Researcher: The target is a DUF4304 domain-containing protein from a Myxococcales bacterium.

Target sequence: MPAPQAQDHHPDQILDFLAKRGFDGLRARKRGTAVIVESGPHSEPLNHFRVRRDTVHLWRLDFADHRGRWESTLFRGQLDALLEIVVSQFPWTISNPERI

Starting antibody Fv, each chain numbered sequentially: VH: DVQLQESGPSLVKPSQTLSLTCSVTGDSVSRNFWSWIRKFPGNRLEYMGYVNLSGKTYYNPSLKSRISITRDTSKNQYYLDLNSVTTEDTATYYCANFRLSYWGQGTLVTVSA VL: DIVLTQSPATLSVTPGNSVSLSCRASQSVSSSLHWYQQKSHESPRLLIKYASALESGIPSRFRGRGRGTRFRLSINSVETEDFGMYFCQQSRENPDTFGGGTKLEIK

Folding the sequences together gives this model.
Amino acid sequence: MPAPQAQDHHPDQILDFLAKRGFDGLRARKRGTAVIVESGPHSEPLNHFRVRRDTVHLWRLDFADHRGRWESTLFRGQLDALLEIVVSQFPWTISNPERI
Amino acid sequence: DVQLQESGPSLVKPSQTLSLTCSVTGDSVSRNFWSWIRKFPGNRLEYMGYVNLSGKTYYNPSLKSRISITRDTSKNQYYLDLNSVTTEDTATYYCANFRLSYWGQGTLVTVSA
Amino acid sequence: DIVLTQSPATLSVTPGNSVSLSCRASQSVSSSLHWYQQKSHESPRLLIKYASALESGIPSRFRGRGRGTRFRLSINSVETEDFGMYFCQQSRENPDTFGGGTKLEIK
């Protein structure tokens, strides 16, 4: 079975989690099976990380590198578990967009 | 599949600590975030707080000096302690997951002398 | 805290008719607004998440709309099992808050 598409509510679900942890000033958008978390002007977005669906219940986590390419991690899990990993283990990737 | 069940005393005296247990089946306490919510007489709901995957907590500021949420992953349970209760704490208490899609049945706790 | 104001407080309806319930937020919650049903002697049941997404297992006669500060829950062709309390809840800003509820009762 192919990976499911990201759903319309997933961007706000992700942003709610991040905002509750003190990470605001971010946007999220669907792209295929993924939701991309970004900042900066819409014409020149800075990508921070993405989560992409693997199965109905499981996601994978990728970080943007300095060249704008996606680097896959080994993290796979439920959405909130992956978001917890970002905020607790990699907070610098989203705490100040100019410092990526 | 996920079921939540509150347990604890139904009557607590003013100034005492209200202590409740939520027993979780069908999911592991360590794999999710878990919440407490209460419903006062008159249908007012209040979000009390949650415990996250690593055991860190968030508490509603209205309760922060009185509330403690803890868990025991070996028993697959999490707990609410509310200190220094008054009659204003009389409510039905619910445990729920973080996204509030699974709720326990609720337990009425009356605070009375 | 974000205040959610639900109206009407009580709504009387004959089964088979359709109804609409309102929830207004004191500041924008984007689409982070959710709807719950609570029947007598039961726990709350999530119906609609993120303004318009139907929770699994909820009948399609329930429909949510809105963004920002104004939200509605519609029930097409109310069934006898639908009577009870309905609450909205926002998750955009801590602490999460709930509306005061709308009681849906038989006319």

All structures and binding effects here are predicted, not measured.

Researcher: Any binding penalty from heavy-chain F to N at position 98 with R to S at 99?

Modeller: Yes, a large predicted penalty, with no reliable binding pose. In CDR-H3, F98 only grazes target F17 and D80, but R99 packs against target Q13 and salt-bridges D80. Losing that charge may matter, though the two mutations aren't separated.

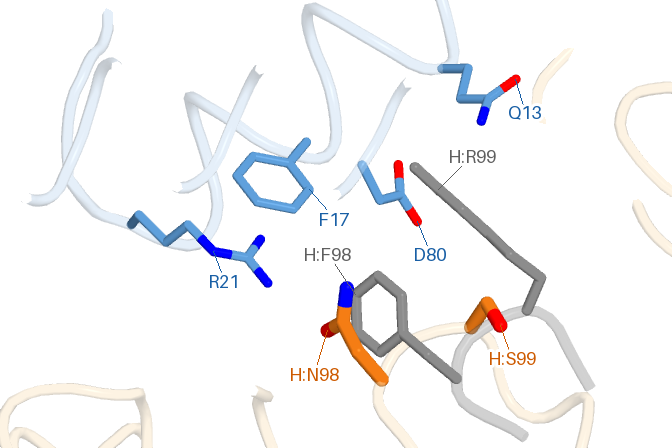
Heavy-chain F98N and R99S near target Q13, F17 and D80, with old side chains gray, new ones orange and target residues blue. Only one of the repeated predictions is pictured each time, with dashes for its possible hydrogen bonds; only those that persist from model to model count as bonds in the text.

Researcher: Summarise the binding consequence of light-chain Y to F at position 50.

Modeller: Enhanced predicted binding, making this the best design so far. The CDR-L2 ring still packs against target H9, D12 and Q13, and now packs on D16 instead of hydrogen-bonding to it. D16 also swaps its salt bridge from light-chain R92 to heavy-chain R99, so removing the hydroxyl may allow better charge pairing.

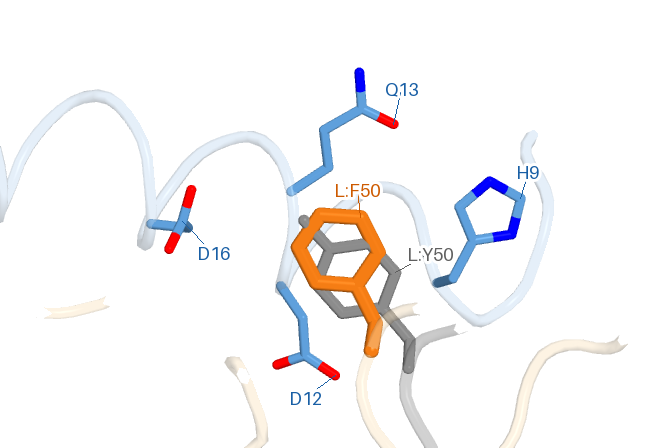
Light-chain Y50F with target H9, D12, Q13 and D16.

Researcher: Would light-chain S to A at position 91 bind any differently from the best design so far?

Modeller: Yes, far more weakly in the prediction, which finds no convincing pose. This CDR-L3 serine hydrogen-bonds to target D16, and alanine lacks the hydroxyl that the carboxylate probably needs.

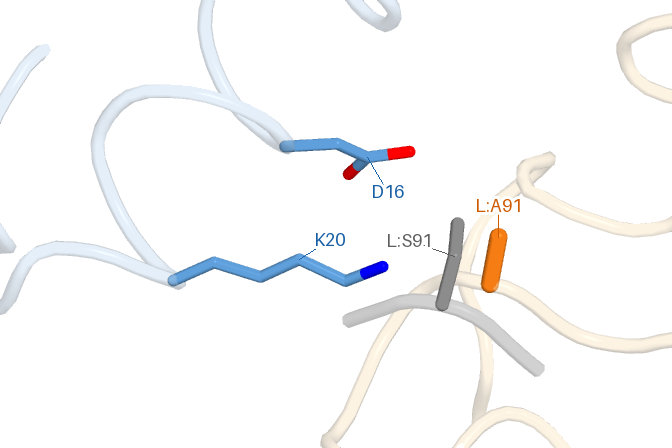
Light-chain S91A with target D16 and K20.

Researcher: Characterise the binding outcome of light-chain S to V at position 32.

Modeller: Severely impaired predicted binding, without a dependable pose. This CDR-L1 serine also hydrogen-bonds to target D16 and packs against it. Valine cannot make that bond and may crowd the site.

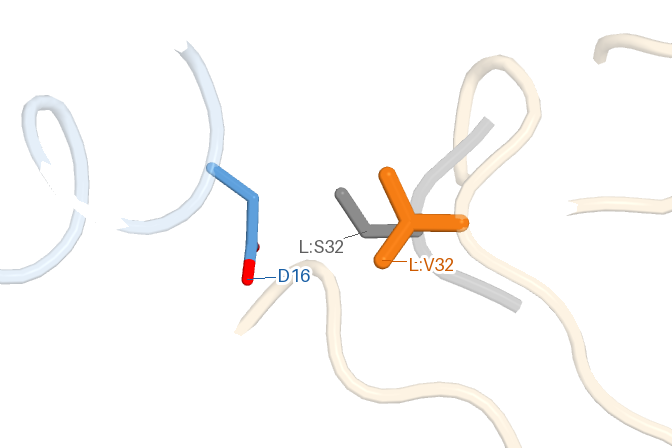
Light-chain S32V with target D16.

Researcher: I'm tempted to drop heavy-chain L to S at position 53. Would I miss a better binder?

Modeller: Yes, it's predicted to bind better and becomes the best design so far. In CDR-H2, leucine packs on target A81, whereas serine hardly reaches it. Heavy-chain F33 gains contact with A81, perhaps because the smaller residue makes room.

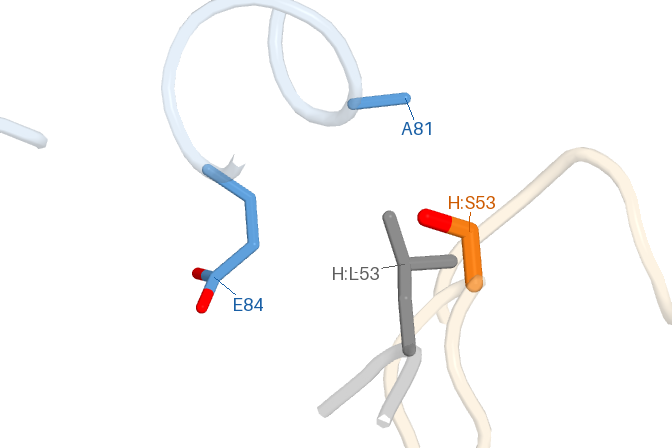
Heavy-chain L53S with target A81 and E84.

Researcher: Any penalty from light-chain S to V at position 32 on this new background?

Modeller: Yes, again a large predicted one, with the pose unresolved. The serine still hydrogen-bonds to target D16, so the same explanation plausibly applies.

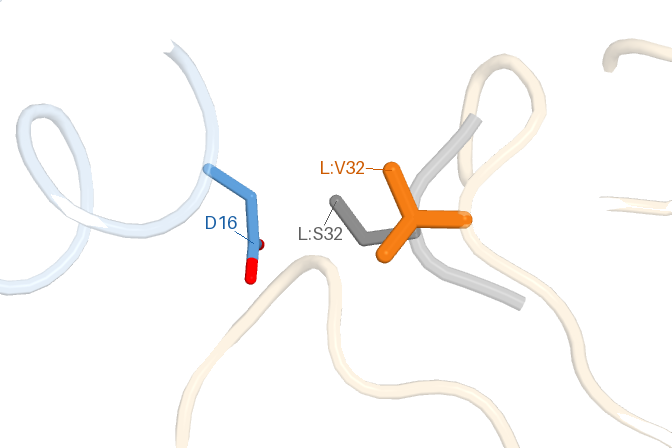
Light-chain S32V beside target D16.

Researcher: Summarise the consequence of pairing that light-chain mutation with heavy-chain F to V at position 33.

Modeller: Greatly reduced predicted binding, and no trustworthy pose. F33 in CDR-H1 packs against target F17, D80, A81 and E84, a broad patch for valine to cover. But removing light-chain S32's bond to target D16 could explain the result alone.

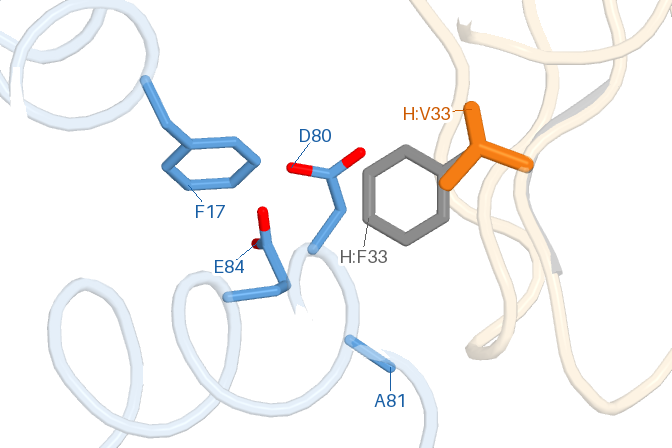
Heavy-chain F33V, laid onto the earlier design's pose, with target F17, D80, A81 and E84.

Researcher: Would heavy-chain R to Q at position 99 bind any differently?

Modeller: Yes, much more weakly by prediction, with no settled pose. Arginine packs on target Q13 and salt-bridges both D16 and D80. Glutamine is polar but shorter and neutral, which suggests that charge and reach matter here.

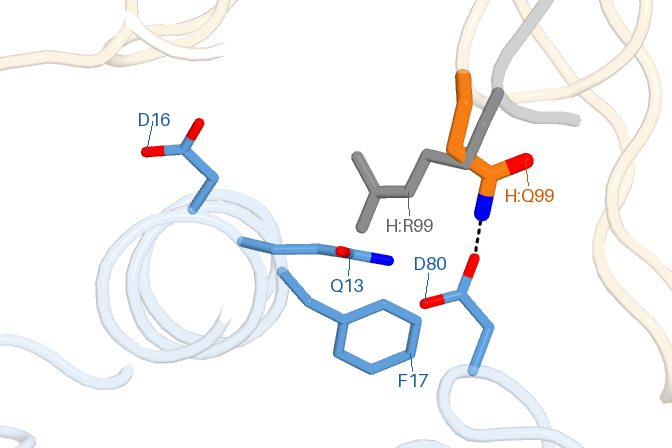
Heavy-chain R99Q with target Q13, D16, F17 and D80.

Researcher: Characterise the outcome of light-chain F to Y at position 50 with R to F at 92.

Modeller: Predicted binding is badly impaired, and no clear pose emerges. F50 packs on target H9, D12, Q13 and D16, and R92 in CDR-L3 on target A19. Tyrosine docked in the starting design, so losing arginine near an acidic surface is a suspect, though that change isn't isolated.

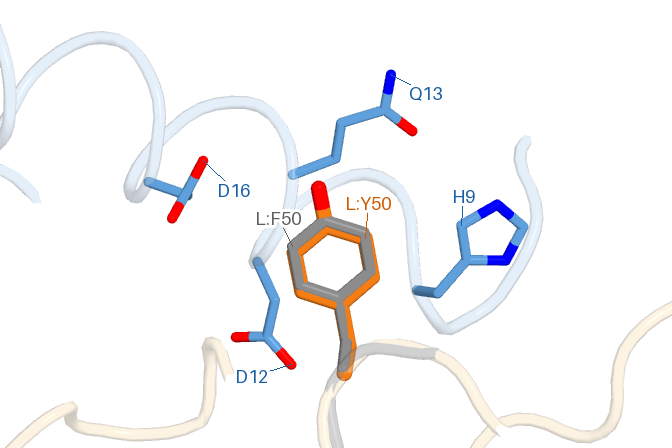
Light-chain F50Y, laid onto the earlier design's pose, with target H9, D12, Q13 and D16.

Researcher: I'm tempted to drop heavy-chain F to V at position 33 on its own. Would I miss a better binder?

Modeller: No, predicted binding declines. The ring's packing on target F17, D80, A81 and E84 disappears, and valine only brushes target R21. The pose shifts: heavy-chain F98 moves from target D80 to K20, and R99 gains a bond to target Q13's backbone but loses its D16 salt bridge. Light-chain F50 also leaves D16. The gains apparently don't cover the losses.

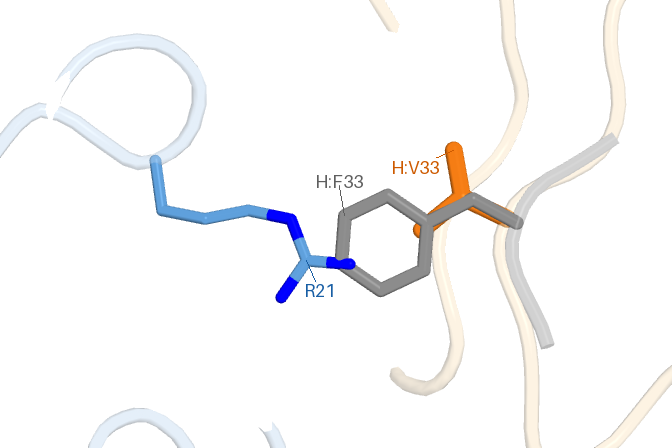
Heavy-chain F33V near target R21, with the old binder laid onto the new pose.

Researcher: Any penalty from three heavy-chain mutations together: F to V at position 33, Y to V at 58 and L to N at 100?

Modeller: None; it's a predicted bonus, and this becomes the best design so far. The pose shifts, and V33 trades the ring's old patch for target K20. Heavy-chain Y50 also packs on K20, N52 hydrogen-bonds to its backbone, and N32 bonds to target R21. Heavy-chain F98 leaves target D80, light-chain S32 loses its D16 bond, and light-chain K49 leaves H9. Since V33 alone fares worse, position 58, 100 or both seem to help. Neither steadily touches the target before or after, so contacts don't explain how.

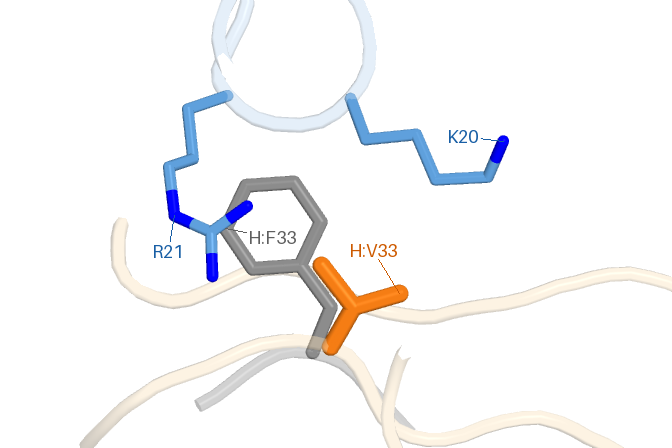
Heavy-chain F33V with target K20 and R21, with the old binder laid onto the new pose.

Researcher: Summarise the consequence of heavy-chain N to D at position 52 with light-chain S to K at 30.

Modeller: Sharply reduced predicted binding. In CDR-H2, D52 gives up the bond to target K20's backbone for a salt bridge with R21, while heavy-chain N32 and F98 lose R21. In CDR-L1, K30 loses serine's bond to target D12 and finds no steady partner, and light-chain S31's backbone bond to D12 goes too. Even with heavy-chain S53 newly bonding to target E84, the added contacts seem not to replace that network. Either mutation could be responsible.

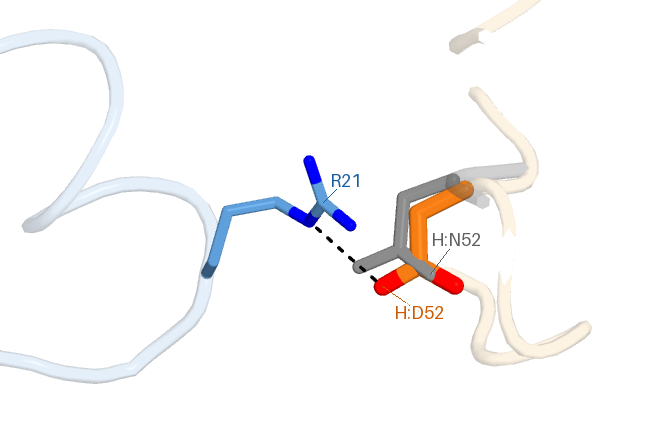
Heavy-chain N52D near target R21, with the old binder laid onto the new pose.

Researcher: Would light-chain F to M at position 50 bind any differently?

Modeller: Yes, it's expected to bind far more weakly, with no credible pose. Methionine is hydrophobic too, but its flexible chain probably can't replace a flat ring across target H9, D12, Q13 and D16.

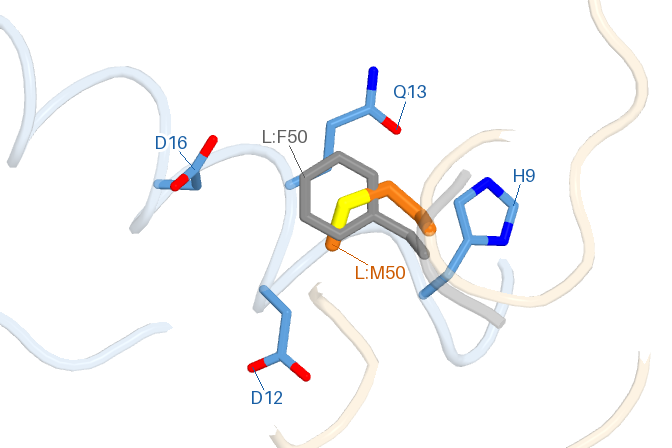
Light-chain F50M with target H9, D12, Q13 and D16.

Researcher: Characterise the outcome of heavy-chain N to E at position 52 with R to V at 99.

Modeller: Heavily impaired predicted binding, with placement uncertain. Glutamate can't donate asparagine's hydrogen bond to target K20's backbone. Valine can't supply arginine's bond to target Q13's backbone or its salt bridges with D16 and D80. Given the earlier glutamine variant, losing R99 may be enough.

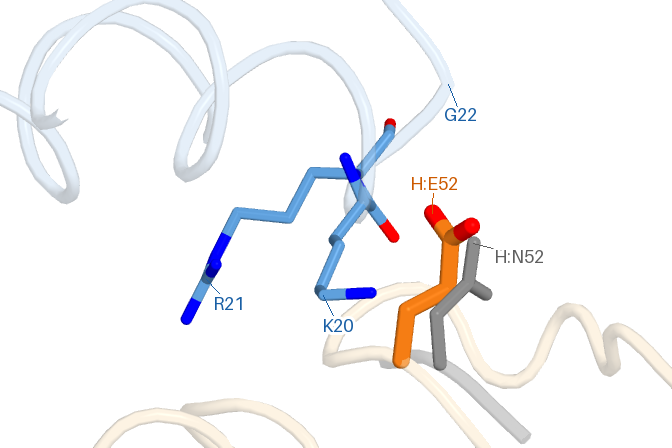
Heavy-chain N52E with target K20, R21 and G22.

Researcher: I'm tempted to drop light-chain S to M at position 31 with S to E at 52. Would I miss a better binder?

Modeller: Yes, keep it; predicted binding improves, making it the best design so far. In CDR-L1, M31 loses serine's side-chain bond to target D12, keeps the backbone bond, and packs on D8 and H9. In CDR-L2, S52 scarcely meets target H9, whereas E52 packs on it and hydrogen-bonds to its side chain and backbone. Light-chain framework R67 gains a salt bridge with target D8. Longer side chains seem to extend the interface, though the credit can't be divided.

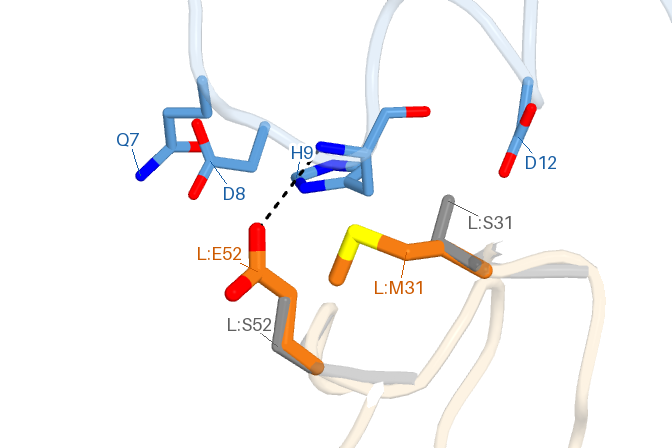
Light-chain S31M and S52E with target Q7, D8, H9 and D12.

Researcher: Any penalty from heavy-chain F to L at position 98, with light-chain S to L at 32 and F to P at 50?

Modeller: Yes, a steep predicted one, and no pose is convincing. F98 packs on target F17, K20 and R21, and F50 on H9, D12, Q13 and D16, while S32 only skims D12. Both rings go, and proline may distort CDR-L2, but no single cause is isolated.

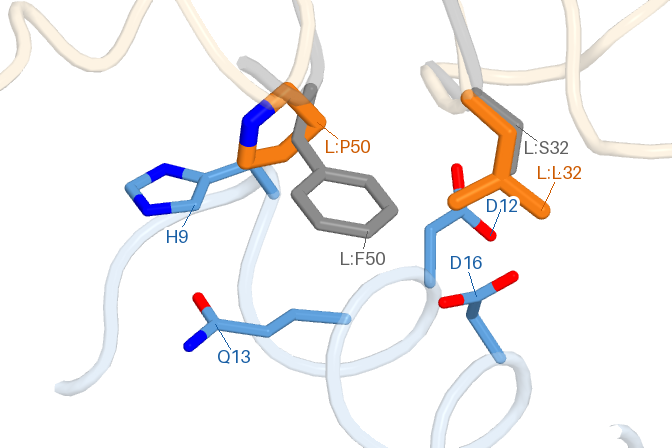
Light-chain F50P and S32L, laid onto the earlier design's pose, with target H9, D12, Q13 and D16.

Researcher: Which design is best overall?

Modeller: The one carrying heavy-chain V33, S53, V58 and N100 with light-chain M31, F50 and E52. It's predicted to bind far better than the start, with a confidently modelled interface.

Final sequence: VH: DVQLQESGPSLVKPSQTLSLTCSVTGDSVSRNVWSWIRKFPGNRLEYMGYVNSSGKTVYNPSLKSRISITRDTSKNQYYLDLNSVTTEDTATYYCANFRNSYWGQGTLVTVSA VL: DIVLTQSPATLSVTPGNSVSLSCRASQSVSMSLHWYQQKSHESPRLLIKFAEALESGIPSRFRGRGRGTRFRLSINSVETEDFGMYFCQQSRENPDTFGGGTKLEIK

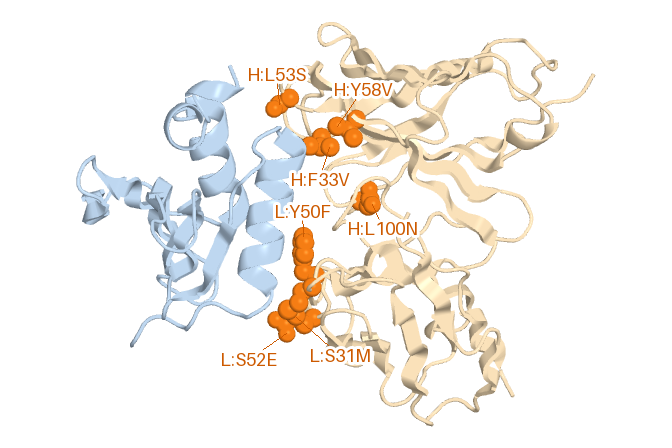
The final complex, with target pale blue, binder pale orange and side chains that differ from the start as orange spheres.

Researcher: What does this target want from a binder?

Modeller: The predictions favor positive and polar partners for its acidic residues: heavy-chain R99 for target D16 and D80, light-chain R67 for D8, and light-chain R92 and S30 for D12. They favor phenylalanine at light-chain 50, lying across the target helix from H9 to D16, with long light-chain M31 and E52 reaching H9. Around target K20 and R21, the heavy chain supplies packing from V33, Y50 and F98, and neutral hydrogen bonds from N32 and N52.

They argue against neutralising heavy-chain R99, removing the ring at light-chain 50, or putting hydrophobic residues in place of light-chain S32 or S91. Acids at heavy-chain 52 are doubtful, though they appear only in combinations, and heavy-chain V33 is favored only alongside the mutations at 58 and 100.